Interviewer: How does the starting design, a 78-residue minibinder, sit on its target, a Panacea domain-containing protein from Collinsella?

Target sequence: MVKSFDVAYAFIICHGDLALTNLKLNKLVYFAQVESLRQRGVELFDDTVEAWEYGPVEPAVYHEFKRFGKSVIRDCGRGAQLTDEEMQVVDYVARSYGTMTAFDLVSLSHRDGGAWSRVFDPHADRIISSKDIIDSVDFKGIGGVSGTFEAGMRGVMRAIPNALKMLENS

Starting binder: MTEEDFKIARNIYKKVYKKQKKELLDMKAKGEEVTIHEFKYVYDRLFEEEVFKVKLPFKYIDMVSLLIVAKVKKEVLG

A model of the two together, with the target as the first chain:
Amino acid sequence: MVKSFDVAYAFIICHGDLALTNLKLNKLVYFAQVESLRQRGVELFDDTVEAWEYGPVEPAVYHEFKRFGKSVIRDCGRGAQLTDEEMQVVDYVARSYGTMTAFDLVSLSHRDGGAWSRVFDPHADRIISSKDIIDSVDFKGIGGVSGTFEAGMRGVMRAIPNALKMLENS
Amino acid sequence: MTEEDFKIARNIYKKVYKKQKKELLDMKAKGEEVTIHEFKYVYDRLFEEEVFKVKLPFKYIDMVSLLIVAKVKKEVLG
């Protein structure tokens, strides 16, 4: 079991083509914990995840990388120290979740029945435990709808057919 | 949606759409490849910059996000 920032550095070093912001990196770190629990039956890291306004956050990762502001995280002074099994979880998350935008990942984490949705309190930084994850729809994987632009487009066009026209023409 | 929320959403939509489109087209003009990951990164950076300046309900953030991505992707990537 590793630290959350070792997982974060593994994303940066081994999947640098994703060009991560702090927001997106934090969501991927959360979903790496979810996927380790789902695929391996054990936690990936032993650090505490909290429910913040913009989704699950591991505070150590957030504070480690906030010095980049909204910029791409490019300079990490630390190599990954993950086993092959741990790294396979990171790779899976990069392929499956890493194709989504940061706010698509926020929306995914906010889904009904997700661990964040069951725990979130706007007045407190509540802990999202591994039990909260296991009991949630997050534990069922990314779901039937892919995180592709096409799936998101179809959803928006069905729900808000005039939204683009309203935003452009008013 | 309140009138205030609509004005905020419209401002974010127009500003991020214009900036993202310009950055991506400038990259193409320099002969750089615009991968789907670079497209999403430019979007993420610009959208986060604007969203964190305001207070807008998440359902409108989601709506604006998807509309910008859809429009710029179609216009820049085909």

Designer: Every structure and outcome here is a computed prediction, not a measurement. Binder helix 1 lies against the end of the target chain, around Leu167 and Ser170. Helix 2 crosses the target's Thr99 to Phe103, and helix 3 reaches from target Tyr54 to the hydrophobic surface around Phe149, Met153 and Leu164.

Interviewer: Does R10L, in helix 1, do anything to binding at all?

Designer: Yes, it is predicted to weaken it. The binder's Arg10 rests against target Ser170 and hydrogen-bonds to its backbone. Leucine has neither that reach nor a polar tip, which may matter, but the variant cannot be placed reliably. The start remains the running best.

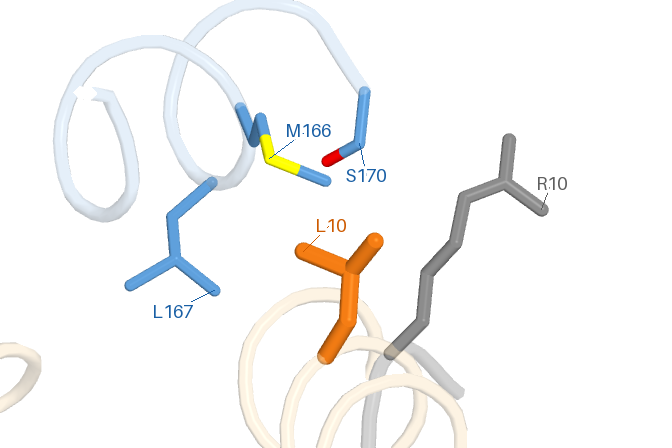
R10L near target Met166, Leu167 and Ser170, with the old side chain gray, the new one orange and target residues blue. The close-ups each come from a single predicted structure, whose polar contacts are dashed; the description keeps to bonds found in a majority of the models.

Interviewer: Would the binder bind better or worse after D62L?

Designer: Worse, by the prediction. Asp62 in binder helix 3 only grazes target Ser107, and the leucine variant has no dependable pose. So faint a contact doesn't explain the loss. Aspartate stays.

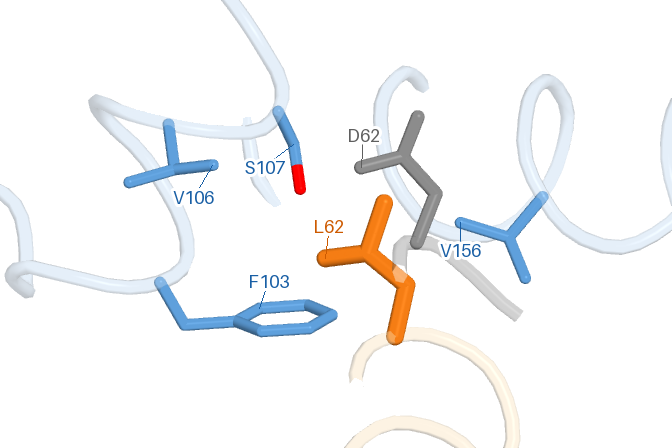
D62L beside target Phe103, Val106, Ser107 and Val156.

Interviewer: Is the variant with R10Y and F58E worse at binding than the running best?

Designer: Yes, it is modelled as worse. Besides changing Arg10, it removes the binder ring nestled against target Tyr54, Val106 and His110. A carboxylate probably suits that largely nonpolar patch poorly, but the pose is uncertain and neither mutation can be blamed alone.

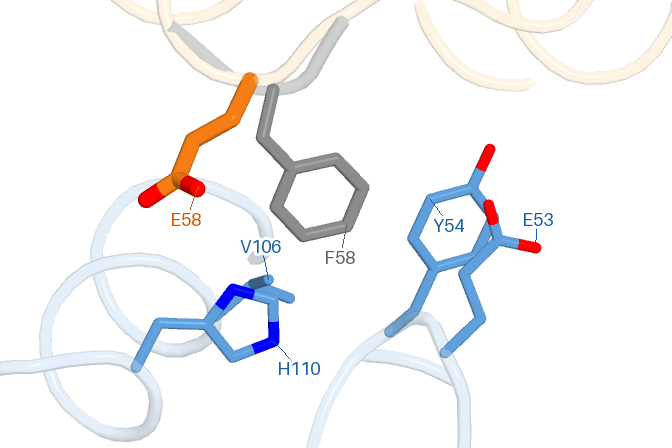
F58E, laid onto the earlier design's pose, with target Glu53, Tyr54, Val106 and His110.

Interviewer: Does E48Q, in helix 2, affect binding?

Designer: Yes, it strengthens predicted binding, and this becomes the running best. Binder Glu48 hydrogen-bonds to target Thr21 and touches Leu23 and Phe103. Glutamine lies against Lys70 and Phe103 instead, while binder Tyr41 picks up target Thr21 and Ser71. Some hydrophobic contacts elsewhere go, but a neutral amide may be easier than a charge to bury beside Phe103.

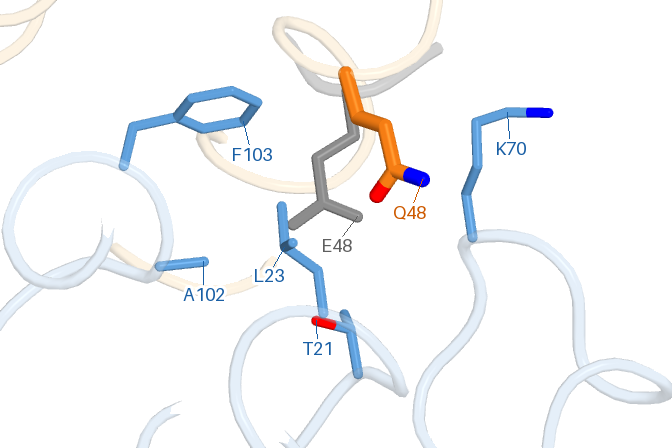
E48Q among target Thr21, Leu23, Lys70, Ala102 and Phe103.

Interviewer: On that background, would binding be better or worse after R10T?

Designer: Worse, the prediction says, so arginine stays. Both side chains touch target Leu167 and Ser170, and Leu167 trades binder Phe6 for Leu67. Those shifts explain little, though the replacements so far suggest that arginine's length or charge is useful.

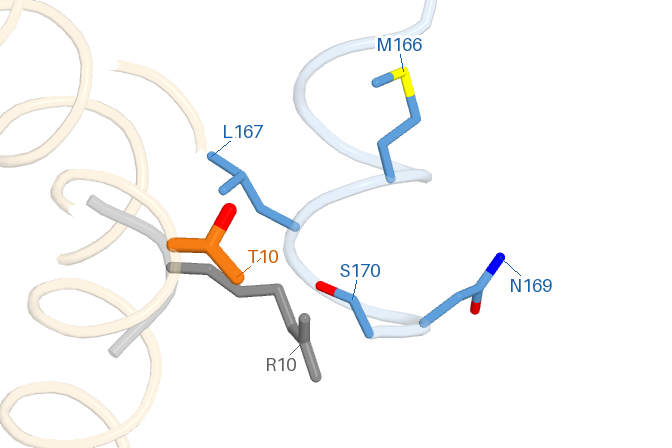
R10T beside target Met166, Leu167, Asn169 and Ser170.

Interviewer: Is the variant pairing Y13M with F58Y worse than the running best?

Designer: Yes, it is expected to bind less well. Binder Tyr13 lies on target Leu164 and Leu167 and hydrogen-bonds to Glu168, using a ring and hydroxyl that methionine lacks. F58Y adds a hydroxyl near target Val106. Either could hurt, and there is no reliable pose to consult.

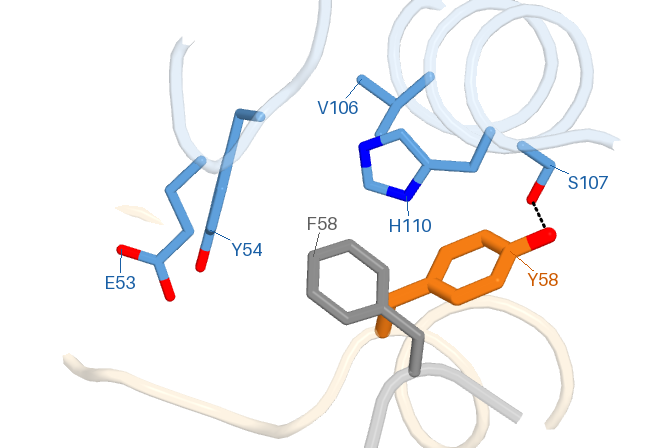
F58Y with target Glu53, Tyr54, Val106, Ser107 and His110.

Interviewer: Does F47Y do anything to binding?

Designer: Yes, it weakens predicted binding greatly. Phe47 in binder helix 2 meets target Phe103, one aromatic against another. With tyrosine, no convincing arrangement emerges. Perhaps the added hydroxyl crowds the site or is buried without a partner.

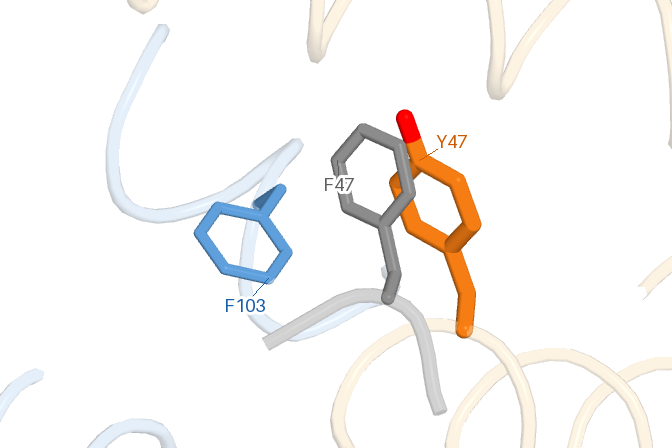
F47Y next to target Phe103.

Interviewer: Would the binder do better or worse with R45F?

Designer: Far worse, as computed. Arg45 in binder helix 2 runs alongside target Lys70, while the phenylalanine variant's placement is unresolved. Although the mutation removes a positive charge near a lysine, this spot may need a flexible, polar side chain.

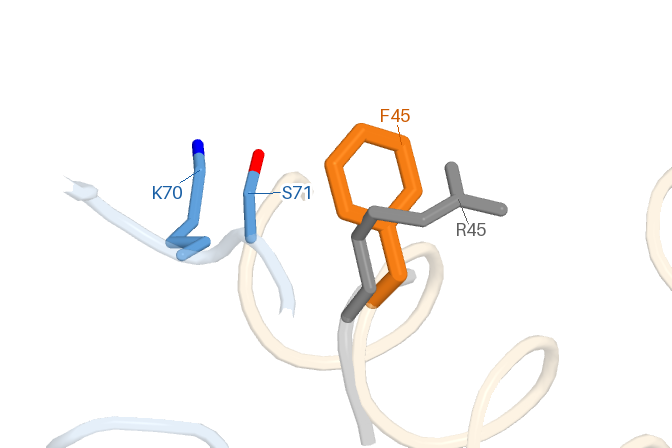
R45F near target Lys70 and Ser71.

Interviewer: Is the V51E variant worse at binding the target?

Designer: Yes, it is predicted to be much worse. Binder Val51 sits against target Tyr54 in the running best, and glutamate leaves the pose in doubt. The likely cost is a longer, charged group in a small hydrophobic contact. Only E48Q is carried forward so far.

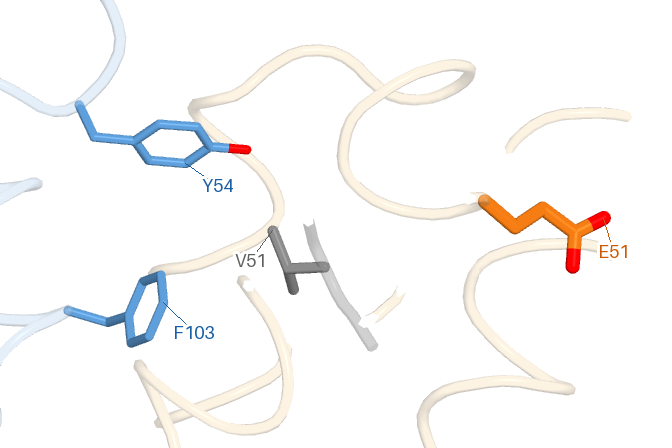
V51E, laid onto the earlier design's pose, with target Tyr54 and Phe103.

Interviewer: Do K14W and L66K together change binding?

Designer: Yes, they strengthen it in the prediction, and both join the running best. Binder Lys14 only brushes the target's end, whereas tryptophan hydrogen-bonds to the Leu167 backbone and leans on Glu168. In helix 3, Leu66 touches target Phe149 and Gly152. Lysine lies along Gly152 and Met153 and forms a salt bridge with target Asp104, though binder Asp62 now sits near that same acid. Either mutation could supply the gain.

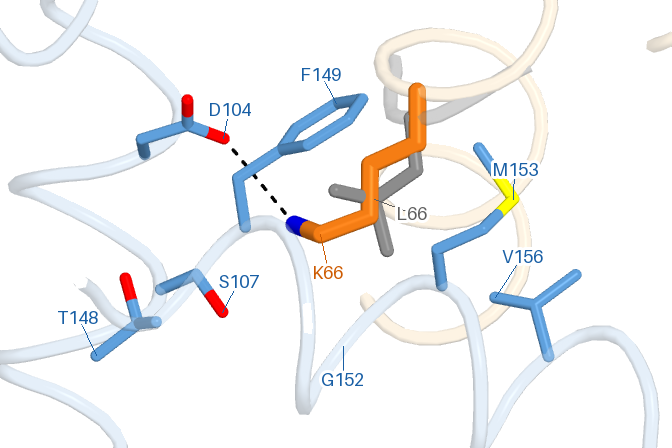
L66K with target Asp104, Ser107, Phe149, Gly152 and Met153.

Interviewer: Would binding be better or worse after K40N?

Designer: Far better, as modelled, making a new running best. Like lysine, Asn40 in binder helix 2 hydrogen-bonds to the backbone of target Thr99 and touches Thr101. Binder His37 now reaches Thr99, and Lys66 swaps its salt bridge for a hydrogen bond to target Ser107. A short, neutral side chain may let the helix settle more comfortably on this loop.

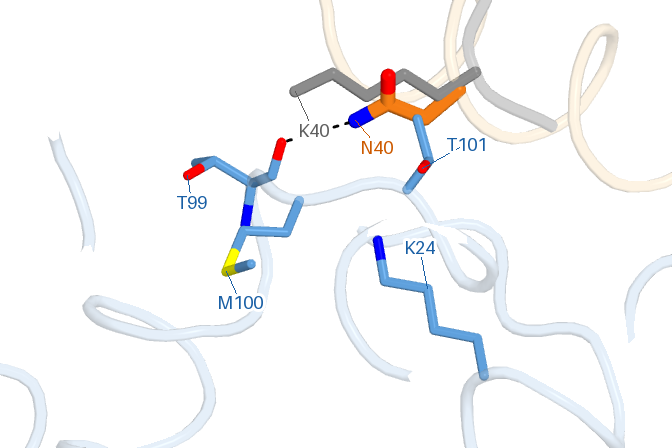
K40N beside target Lys24, Thr99, Met100 and Thr101.

Interviewer: Is the N40R variant worse than that running best?

Designer: Yes, its predicted binding is worse, so asparagine stays. Arginine keeps the backbone bond to target Thr99, but binder His37 loses that residue and Lys66 returns to target Asp104. Since lysine, asparagine and arginine all make the bond, the drawback is probably length or positive charge.

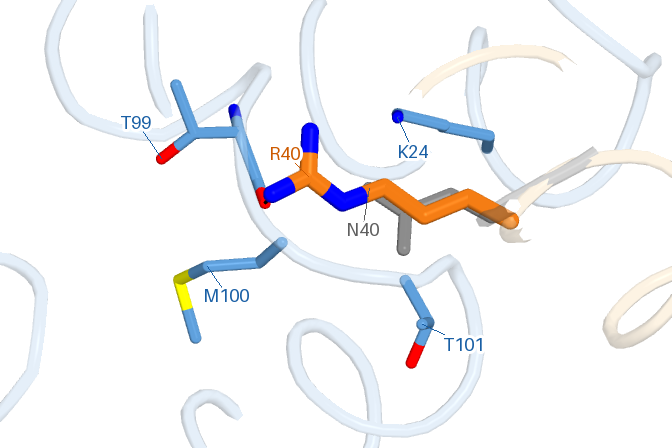
N40R beside target Lys24, Thr99, Met100 and Thr101.

Interviewer: Does combining F47L with I61Y do anything?

Designer: Yes, it sharply weakens computed binding, and neither is kept. Binder Leu47 still touches target Phe103, and Tyr61 adds Phe103 to the Tyr54 contact that isoleucine makes. The contacts don't account for the drop. Losing the ring at 47 or adding bulk at 61 could each spoil the fit.

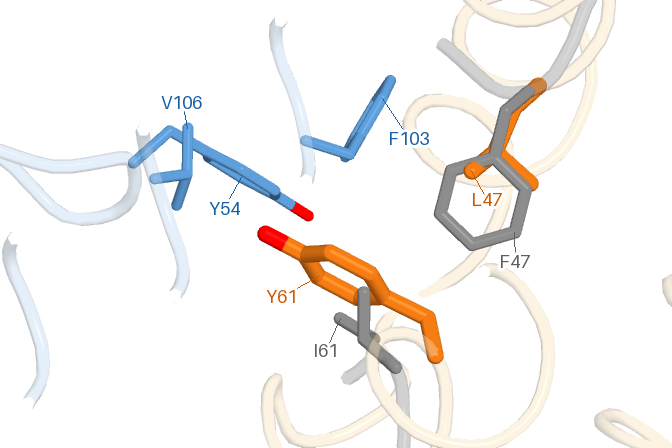
I61Y and F47L with target Tyr54, Phe103 and Val106.

Interviewer: Would the binder bind better or worse after Y43H?

Designer: Better, by the prediction, and it enters the running best. Both rings rest on target Thr101. Elsewhere, binder Tyr41 gains a hydrogen bond to the backbone of target Val72, and Ile61 meets target Phe103. Binder Lys66 loses its bond to Ser107, and Asp62 nears target Asp104 again. The smaller ring may help helix 2 seat itself, but the changes are mixed.

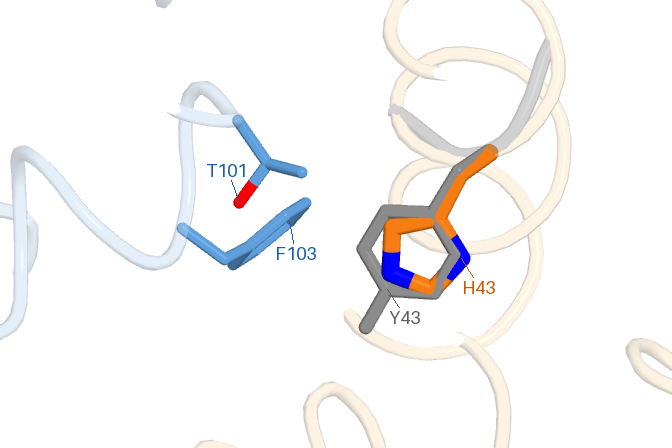
Y43H near target Thr101 and Phe103.

Interviewer: Is the variant with W14K and F39A worse than the running best?

Designer: No, it is predicted to be about equivalent, and the running best stands. Binder Lys14 keeps contact with target Glu168 but lacks tryptophan's bond to Leu167. Position 39 has no consistent target contact either way. This hints that Trp14 is dispensable and L66K matters more in the earlier pair, although F39A could mask a loss.

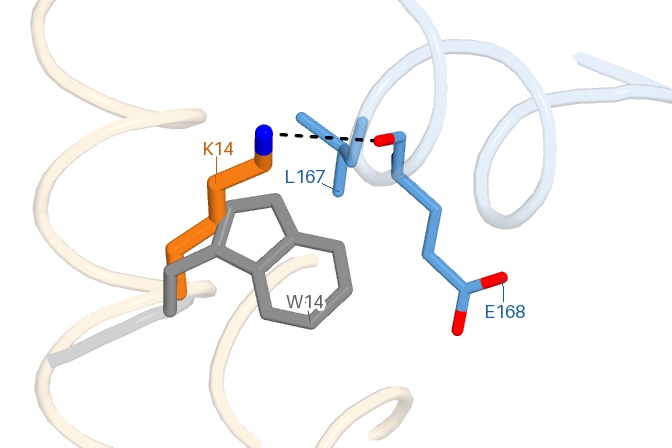
W14K beside target Leu167 and Glu168.

Interviewer: Does L67A do anything to binding at all?

Designer: Not really, it is modelled as neutral and isn't carried forward. Leu67 in binder helix 3 contacts target Met153, Ala163 and Leu164, while alanine merely skims Ile160 and Leu164. Binder Lys66 gains target Val156, but other helix 3 contacts go. A well-packed side chain can apparently contribute little.

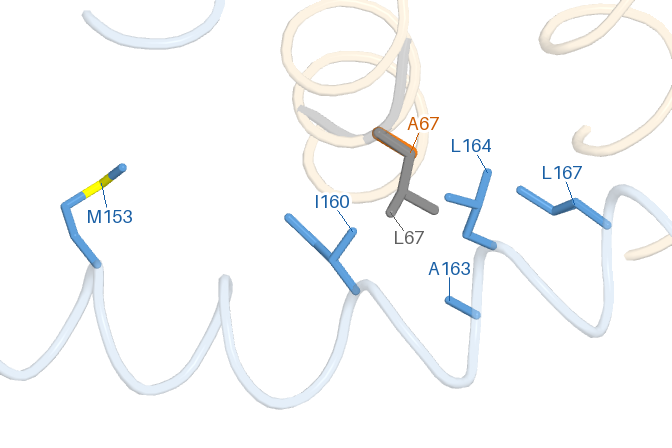
L67A among target Met153, Ile160, Ala163, Leu164 and Leu167.

Interviewer: Which design comes out best overall?

Designer: The one carrying K14W, K40N, Y43H, E48Q and L66K. It is predicted to bind far better than the start, with a confidently modelled interface.

Final binder: MTEEDFKIARNIYWKVYKKQKKELLDMKAKGEEVTIHEFNYVHDRLFQEEVFKVKLPFKYIDMVSKLIVAKVKKEVLG

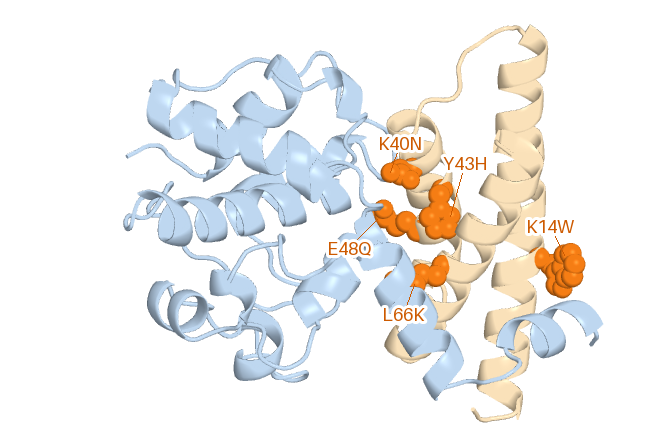
The final complex, with the target pale blue, the binder pale orange and side chains that differ from the start as orange spheres.

Interviewer: What does this target want from a binder?

Designer: The predictions favor a hydrophobic center, with binder Phe47, Val51, Phe58 and Ile61 covering target Phe103 and Tyr54. Along helix 2 they favor modest polar side chains: Asn40 at the target's Thr99 backbone, His43 on Thr101 and neutral Gln48 beside Phe103. They also favor keeping binder Arg10, Arg45 and Asp62. Binder Tyr13 by target Glu168 and Lys66 by target Asp104 look useful too, though that rests on paired mutations, while positions 14 and 67 seem tolerant.

They argue against a hydroxyl at binder position 47, an acid at 48 or 51, a long positive side chain at 40, and assuming that a hydrophobic replacement improves a polar contact.